Side-chain substitutions in a minibinder for a Pseudomonas phage tail assembly chaperone

The target was a phage tail assembly chaperone protein from an unclassified Pseudomonas.

Target sequence: MGVYFDPVSLGFIPEAWRTDGTYTEETWPENAVLLDGEQEDQFWKREPPTGKQLGAANGLPAWVDPSPLTPMELAVAERLWRDREIEQIKWLRERHRDQQEIGGETAITAEQFGELLVYMQALRDWPQSDEFPDMEFRPIAPPWIAEQTQ

Starting binder sequence: MSKEEKIEKRKKIIKEKAKKIVKEFKKTIGDKDVTKKIEPKSDDGAGKFDLSTPEGLNSLLSQMNIVINSPLYSKEKKEKARKLLEELWEIFDI

Backbone model:
């Protein structure tokens, strides 16, 4: 049993759904095209190839380059990055405070600790920045942090 | 069973299976902006997607492909999303 492709909605409709009462003449997408076997094998129930997405060309399915992310999608991605970044480095803050409370030597200097706190605050404030969600303007980690988190 | 009764039973089955997939997808992703795009239409009309329709199912499929192909999600999250995508494809065979 085959499948239709609707180039307007970029959606697939099992052939059986046309005749089993799921659609009426009024609700059937007028531009839907029944795919042949090769088209079905290429596009139906297939993940897009890496770096591609489903689109339409000449009324038929095609693997196209992705559209640019919307501002909302970019914002989602940047908040996820920010949360992950904070989570990866906050053990440094906790360790330093524990070492101070115990007394004696600390693994990072007071200057490095200050830089860490400034960076963490910049991360918390990132979504409020005028440049958000442009990843080129992300808060910049102090270089020494990479040596600690490897 | 009448044709109309078969269609309504099938729609109910599809809707329930798709709701379970959405619930698991929300748990897997945990991103409120993404999960809002797949919120099922409730009985009171809230939400955007009727999961008993091809349009609703294809919208869900589109959102799952976004996660699978995004470099911003972990390998673990992508693999879980792929498993849910396979379950969604099986719904189209009902």
């Amino acid at each position: 049993m085959g499948v239709y492709f609707d180039p307007v909605s970029l959606g697939f409709i099992p052939e059986a759904w046309r005749t089993d009462g799921t659609y009426t003449e009024e609700t059937w997408p007028e531009n839907a095209v029944l795919l042949d076997g090769e088209q079905e094998d290429q596009f139906w129930k297939r993940e897009p190839p890496t770096g591609k997405q489903l689109g339409a060309a000449n009324g038929l399915p095609a693997w196209v380059d992705p559209s640019p992310l919307t501002p909302m999608e970019l914002a989602v991605a940047e908040r996820l990055w920010r949360d992950r970044e904070i989570e990866q480095i906050k053990w440094l803050r906790e360790r330093h405070r524990d070492q101070q409370e115990i007394g004696g030597e600390t693994a990072i200097t007071a200057e490095q600790f200050g830089e860490l706190l400034v960076y963490m605050q910049a991360l918390r404030d990132w979504p409020q920045s005028d440049e958000f969600p442009d990843m080129e303007f992300r808060p910049i980690a102090p270089p020494w942090i990479a040596e600690q988190t490897q | 069973m009448s044709k109309e009764e078969k269609i309504e039973k099938r729609k109910k089955i599809i809707k329930e299976k798709a709701k379970k997939i959405v619930k698991e997808f929300k748990k897997t992703i945990g991103d409120k902006d993404v999960t809002k795009k797949i919120e099922p239409k409730s009985d009171d009309g809230a939400g955007k997607f009727d999961l008993s329709t091809p349009e609703g199912l294809n919208s869900l499929l589109s959102q799952m492909n976004i996660v699978i192909n995004s470099p911003l999600y972990s390998k673990e999250k992508k693999e879980k999303a792929r498993k849910l995508l396979e379950e969604l494809w099986e719904i189209f065979d009902i």

All structures and outcomes here were predicted by computer, and none was measured in an experiment.

The first design carried Asn69Gln, in the binder's third helix, and came out behind the start in the prediction. Asn69 had only grazed the target's Pro48 and Lys52, whereas the longer glutamine hydrogen-bonded to the backbone of Pro48 and Pro49. These apparently useful contacts did not explain the loss, and the starting binder was kept.

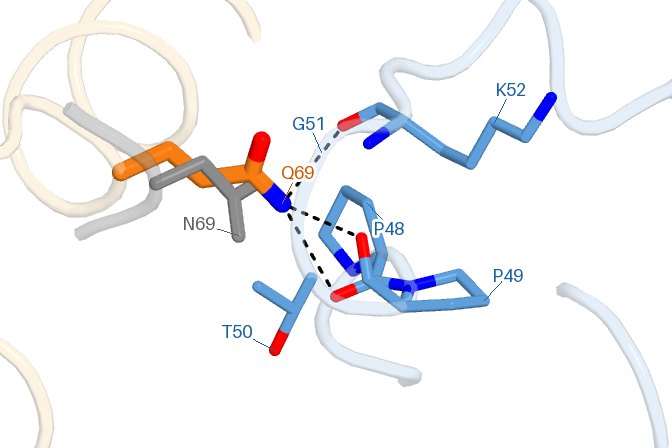
Asn69Gln beside target residues Pro48 to Lys52, with the old side chain in gray, the new one in orange and the target's residues in blue. These views use one predicted model apiece and draw its polar contacts as dashes; the text counts only contacts that most of the models share.

Ile68Arg, one position earlier in that helix, was predicted to weaken binding. Isoleucine had made slight contact with the target's Glu47, and arginine formed a salt bridge with it. The binder's Arg82 already paired with that glutamate in the starting design, so another positive charge may have added little.

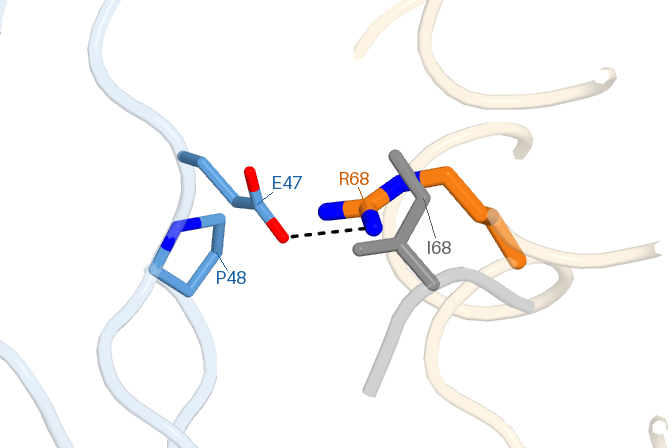
Ile68Arg near the target's Glu47 and Pro48, with the old binder laid onto the new pose.

Ile68Tyr brought a large predicted loss. Tyrosine lay against the target's Glu47 and hydrogen-bonded to it, and the binder's Asn69 gained a bond to the backbone of target Lys52, but binder Arg82 lost its packing against Glu47. Both replacements at position 68 were larger and engaged the glutamate directly, so both may have intruded on its pairing with Arg82. Ile68 stayed.

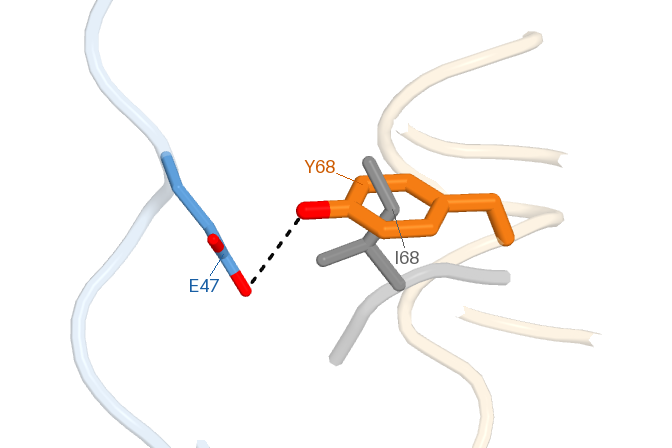
Ile68Tyr next to the target's Glu47, with the old binder laid onto the new pose.

Leu72Trp, in the binder loop after the third helix, was predicted to weaken binding sharply. Leucine had rested on the target's Ala77, with its backbone hydrogen-bonded to target Arg84. Tryptophan kept these contacts and spread onto Leu80 and Arg84 of the same target helix. The wider contact did not account for the result, although a rigid indole may be harder to accommodate there than leucine.

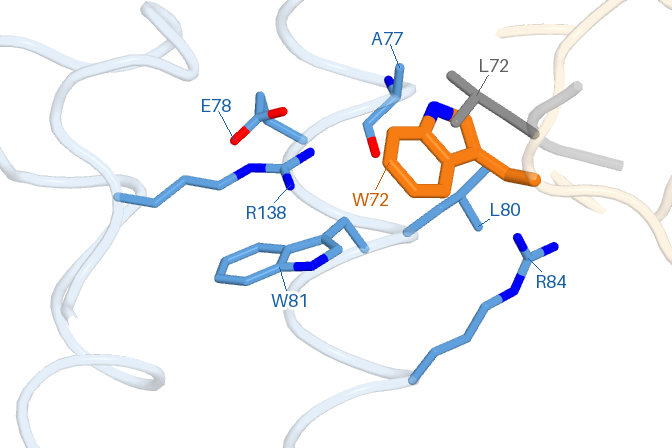
Leu72Trp among the target's Ala77, Glu78, Leu80, Trp81, Arg84 and Arg138.

The next design combined Ser62Asn in the third helix with Ile91Leu in the fourth, and came out ahead in the prediction. Ser62 had no consistent contact with the target, while asparagine reached the backbone of Leu10 in a target strand and formed a hydrogen bond. Position 91 only brushed the target's Trp17 with either side chain. The added reach of the amide was a plausible source of the gain, but neither substitution was tested alone. Both were carried forward in what was now the best design so far.

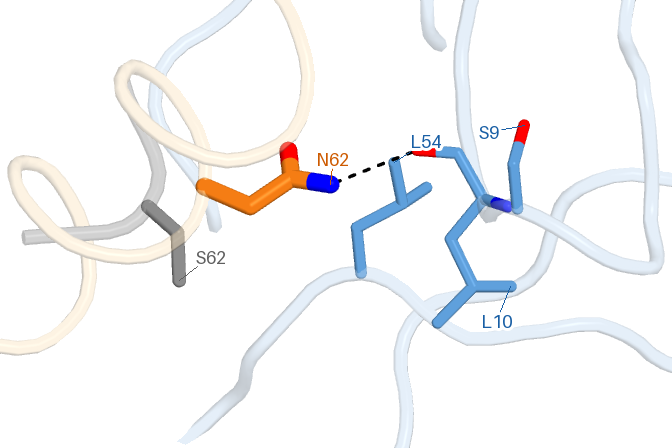
Ser62Asn beside the target's Ser9, Leu10 and Leu54.

Ile7Gln, in the binder's first helix, was predicted to be harmful relative to that design. Isoleucine had covered the target's Asp20, Gly21 and Thr22. Glutamine stayed against Gly21 and Thr22 and hydrogen-bonded to the threonine, but gave up Asp20. Elsewhere, binder Ile14 lost contact with target Trp17, while binder Asp33 picked up target Val76. A polar bond was apparently a poor exchange for the nonpolar packing along this helix, and Ile7 was retained.

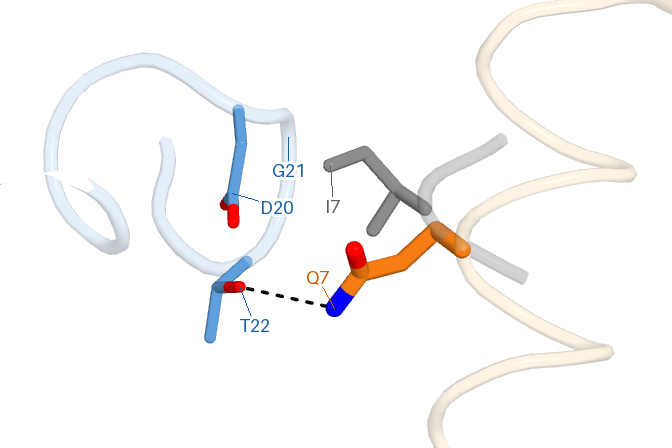
Ile7Gln against the target's Asp20, Gly21 and Thr22.

Asn69Gln was then made again, now alongside Asn62 and Leu91, and was predicted to strengthen binding. Asparagine had only skimmed the target loop from Glu47 to Lys52, whereas glutamine hydrogen-bonded to the backbone of Pro49, Gly51 and Lys52. The binder's Ile68 also settled against target Glu47 and its Asp31 against target Leu80. Binder Asp33 moved from target Met72 to Val76, which binder Leu72 no longer touched.

In the starting binder, the same glutamine had bonded to the target's Pro48 and Pro49 and given a predicted loss. The intervening substitutions may have positioned the third helix so that the amide met a more suitable stretch of backbone. With Gln69 added, this became the best design so far.

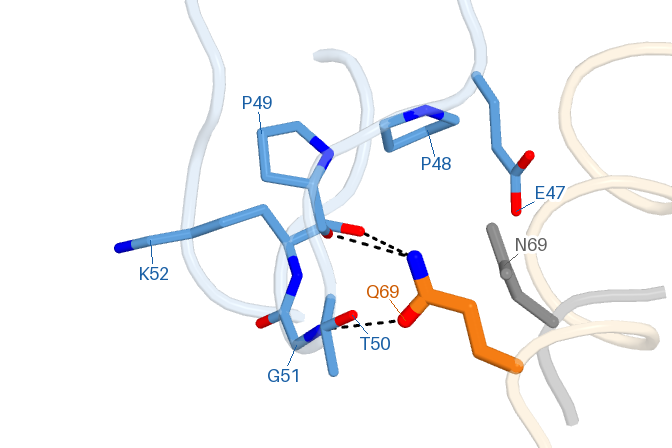
Asn69Gln along the target loop from Glu47 to Lys52.

Asn58Leu in the third helix and Arg82His in the fourth together came out far behind in the prediction. Asn58 had lain against the target's Gly11 and Phe12 and hydrogen-bonded to the Phe12 backbone, while Arg82 had formed the salt bridge with target Glu47. The variant could not be placed reliably on the target, so its contacts were unknown. Leucine has no side-chain hydrogen-bonding group, and histidine is shorter than arginine and mostly uncharged, so either could have been responsible.

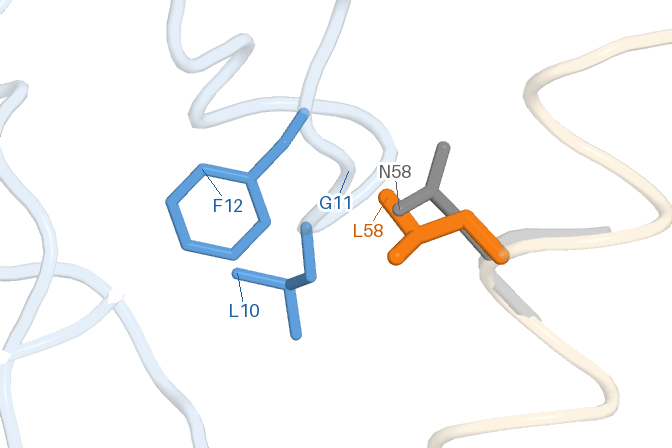
Asn58Leu near the target's Leu10, Gly11 and Phe12, with the variant laid onto the earlier design's pose.

Lys3Arg in the first helix, paired with Ile66Leu in the third, was predicted to be harmless but no improvement. Arginine kept the lysine's contact with target Asp20 and its hydrogen bond to the backbone of target Thr19, and added a bond to the Asp20 backbone. Leucine rested on the target's Gln53 as isoleucine had. Each substitution preserved the character of its side chain, which probably explained the tolerance. Neither was carried forward.

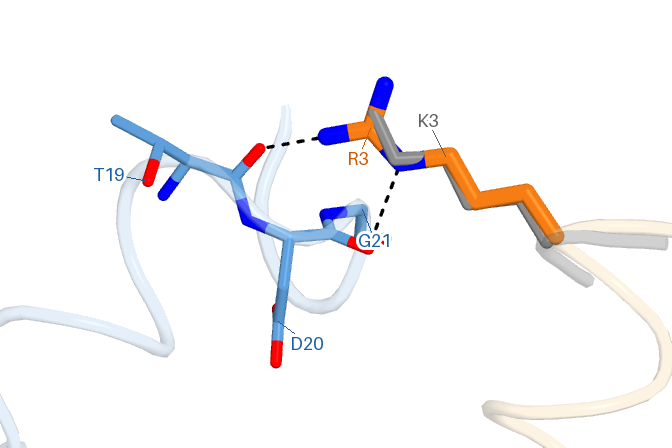
Lys3Arg beside the target's Thr19, Asp20 and Gly21.

Asp31Tyr and Leu72Tyr, both in binder loops, gave a predicted loss. Each original residue had touched the target's Leu80. Tyr31 extended to target Asp83 as well, while Tyr72 lay against target Ala77, Leu80 and Trp81 and hydrogen-bonded to Glu78 and Arg138. Meanwhile, binder Lys37 lost contact with target Glu73, and binder Ile68 with target Glu47. The rings may have made their local contacts at the expense of the wider fit. This agreed with the tryptophan result at position 72, though Tyr31 could have contributed.

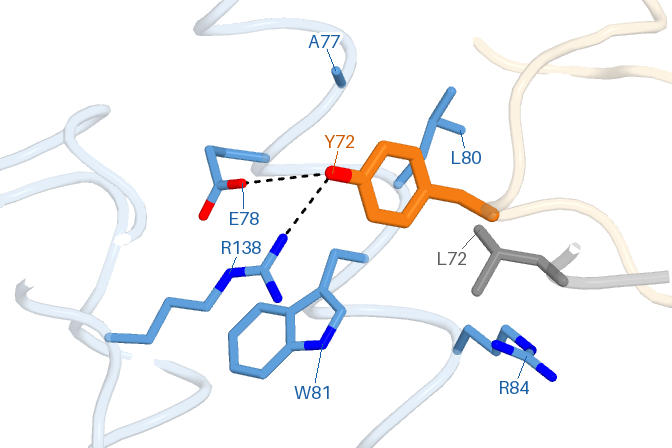
Leu72Tyr among the target's Ala77, Glu78, Leu80, Trp81, Arg84 and Arg138.

Arg82Met, made alone, was predicted to be very harmful. Arginine had both lain against the target's Glu47 and paired with its charge, and with methionine the prediction settled on no dependable binding arrangement. Methionine is long and flexible but neutral, which suggested that the charged group mattered. It also showed that a change at position 82 could suffice for a loss like the one seen with Asn58Leu and Arg82His, leaving the effect of Leu58 unresolved.

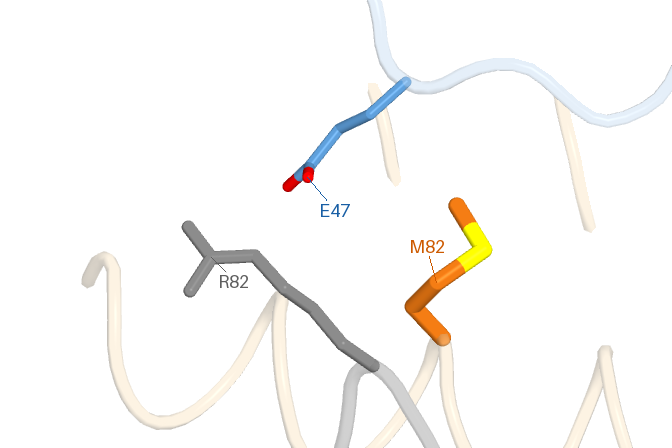
Arg82Met near the target's Glu47.

Asn65Ser in the third helix and Asp93Gly near the end of the fourth were together predicted to weaken binding. Serine kept the asparagine's contact with target Pro48, but glycine abolished the salt bridge to target Lys45. The binder's Asp31, Asp33 and Lys37 also came away from Leu80, Val76 and Glu73 on the target helix. The missing charge pair was a likely cause, though the two substitutions could not be separated.

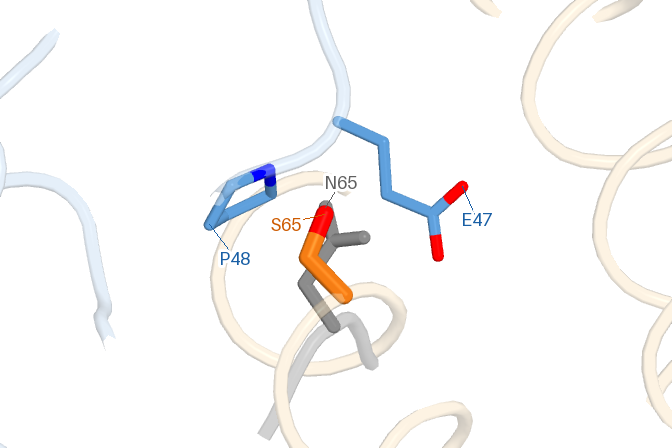
Asn65Ser beside the target's Glu47 and Pro48.

A large predicted loss followed from Phe92Thr with Asp93Glu, neighbors in the fourth helix. Phe92 had nestled against the target's Pro14, Trp17 and Trp44, and Asp93 had paired with target Lys45. The variant's placement was too uncertain to assign new contacts. Glutamate retained the negative charge, whereas threonine is far too small to replace a phenyl ring, so position 92 was the stronger suspect, although the longer acid might also have fitted poorly.

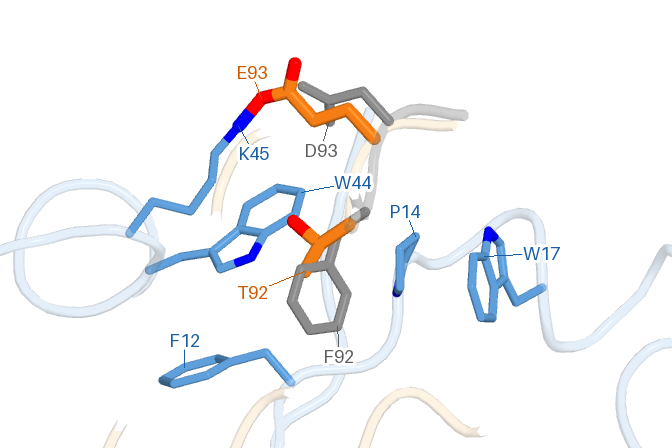
Phe92Thr and Asp93Glu near the target's Phe12, Pro14, Trp17, Trp44 and Lys45.

Val34Ile, in the binder's second helix, left predicted binding about the same. Valine had been at the fringe of the target's Val76 and Leu80, and isoleucine made no lasting contact. The binder's Asp31, Asp33 and Lys37 again lost their contacts with the target helix, this time without an evident penalty. Those contacts therefore seemed dispensable, and a weak explanation for losses in other designs. Val34 was kept.

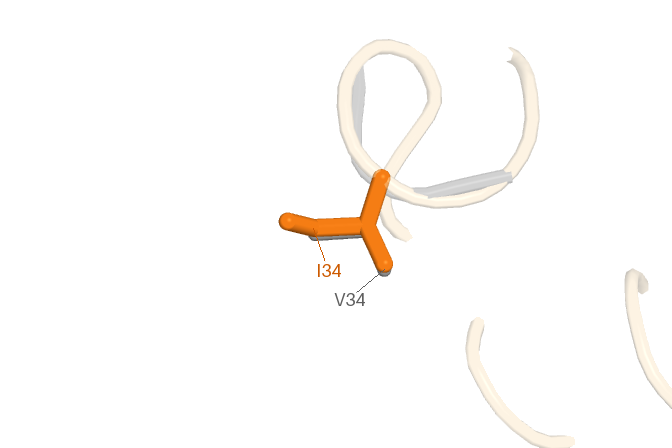
Val34Ile with the old binder laid onto the new pose and no target residue close enough to be drawn.

Glu55Leu in the third helix, combined with Asp93Asn, fell far behind in the prediction. Position 55 made only glancing contact with the target's Ser9 before and after. Asn93 still hydrogen-bonded to target Lys45 but could not form a salt bridge, and the binder's Ile7 and Ile68 lost their contacts with target Asp20 and Glu47, respectively. A neutral amide may have been an inadequate partner for the lysine. However, the design with glycine at 93 had suffered less, so the missing charge alone did not explain the size of this loss.

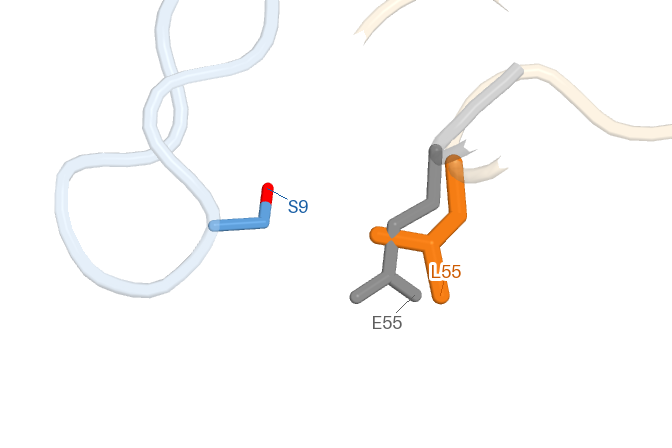
Glu55Leu beside the target's Ser9.

Arg82Asn with Asp93Tyr was predicted to weaken binding greatly. The original residues had formed salt bridges with the target's Glu47 and Lys45. Asn82 kept only a hydrogen bond to Glu47, while Tyr93 lay against target Trp44 and Lys45 and hydrogen-bonded to Trp44. Binder Trp89 gained contact with target Trp44 and the backbone of binder Phe92 bonded to target Trp17, while Asp31, Asp33 and Lys37 of the binder again disengaged. The new neutral contacts apparently could not replace the charge pairs, consistent with the Arg82Met result.

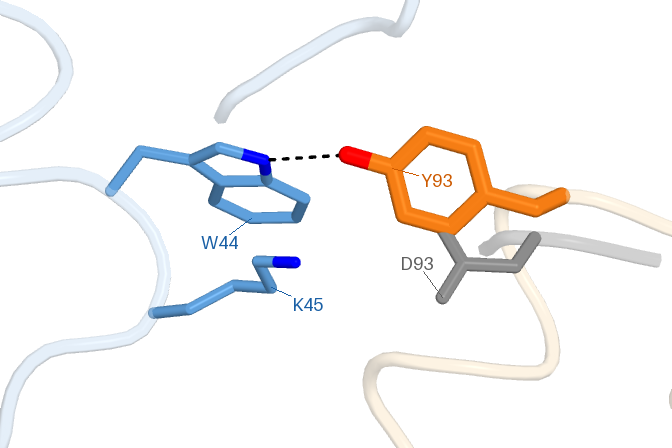
Asp93Tyr against the target's Trp44 and Lys45.

Glu55Pro with Phe92His also produced a large predicted loss. Proline exchanged a faint contact with target Ser9 for one with target Tyr23. Histidine still met the target's Pro14 and Trp44 but no longer reached Trp17, and the binder's Ile7, Asp31 and Asp33 lost contacts with target Asp20, Leu80 and Val76. A smaller, more polar ring probably suited this hydrophobic patch less well, though proline could also have disturbed the start of the third helix.

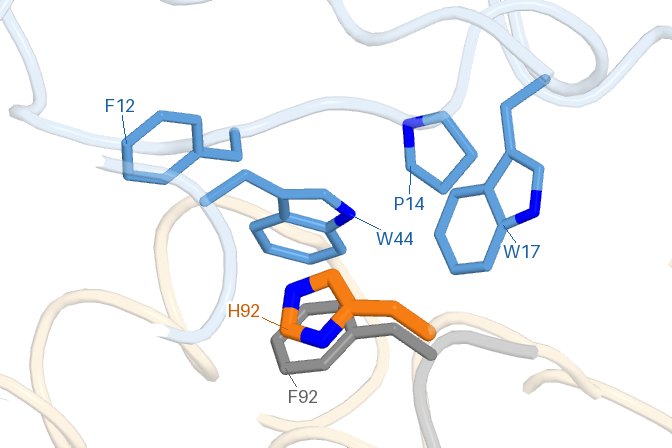
Phe92His among the target's Phe12, Pro14, Trp17 and Trp44.

Glu24Lys, in the first helix, made little difference in the prediction. Neither side chain had a persistent contact with the target, which probably explained why reversing the charge was tolerated. The binder's Lys3 lost its hydrogen bond to the backbone of target Thr19 at no apparent cost. The substitution was not carried forward.

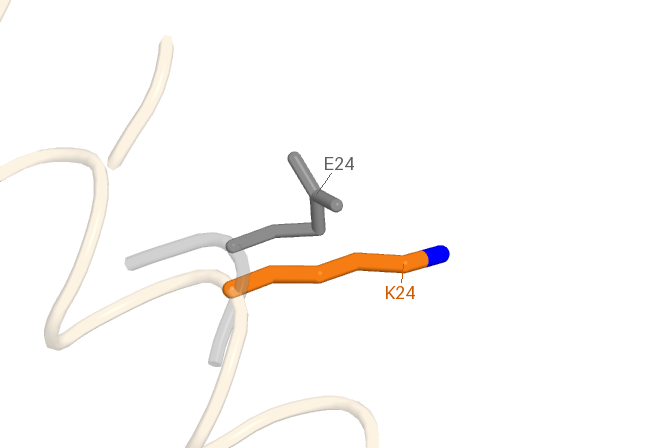
Glu24Lys, with no target residue close enough to be drawn.

The best design overall carried Ser62Asn, Asn69Gln and Ile91Leu. It came out far ahead of the start in the prediction, and its interface was modelled with confidence.

Final binder sequence: MSKEEKIEKRKKIIKEKAKKIVKEFKKTIGDKDVTKKIEPKSDDGAGKFDLSTPEGLNSLLNQMNIVIQSPLYSKEKKEKARKLLEELWELFDI

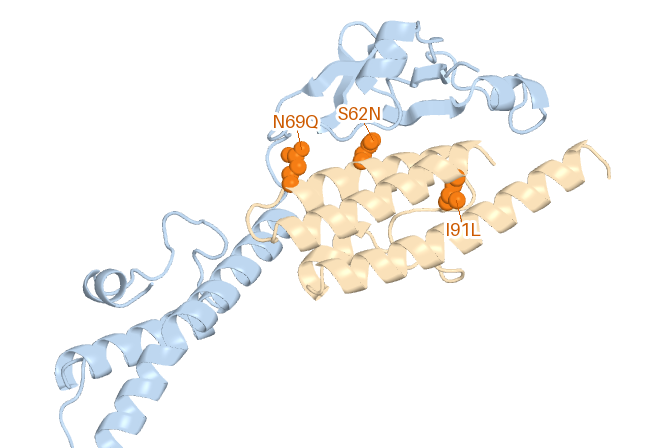
The whole final complex, with the target in pale blue, the binder in pale orange and the side chains that differ from the start as orange spheres.

On the binder's fourth helix, the predictions favored arginine at 82 opposite the target's Glu47, the charge pair with the clearest support. They also favored phenylalanine at 92 against target Pro14, Trp17 and Trp44, and aspartate at 93 opposite target Lys45, although those two positions were only changed in paired substitutions. On the third helix, they favored amides that reached exposed target backbone: Asn58 to Phe12, Asn62 to Leu10, and Gln69 to Pro49, Gly51 and Lys52. Gln69 was predicted to help only with Asn62 and Leu91 present. Medium-sized aliphatic side chains were preferred elsewhere, with Ile7 over target Asp20 and Gly21, Ile68 beside target Glu47 and Leu72 on target Leu80. The binder's Arg10, Ile14 and Pro54 around target Trp17, and its Trp89 against target Lys45 and Arg46, also formed part of the modelled interface but were never varied.

The predictions argued against removing the charge at binder positions 82 or 93, putting a smaller polar residue at 92, placing glutamine at 7, or adding bulk at 68 or 72. Extra contacts often accompanied a predicted loss, so the favored additions were modest ones that reached the target's backbone while preserving the existing charge pairs and hydrophobic fit.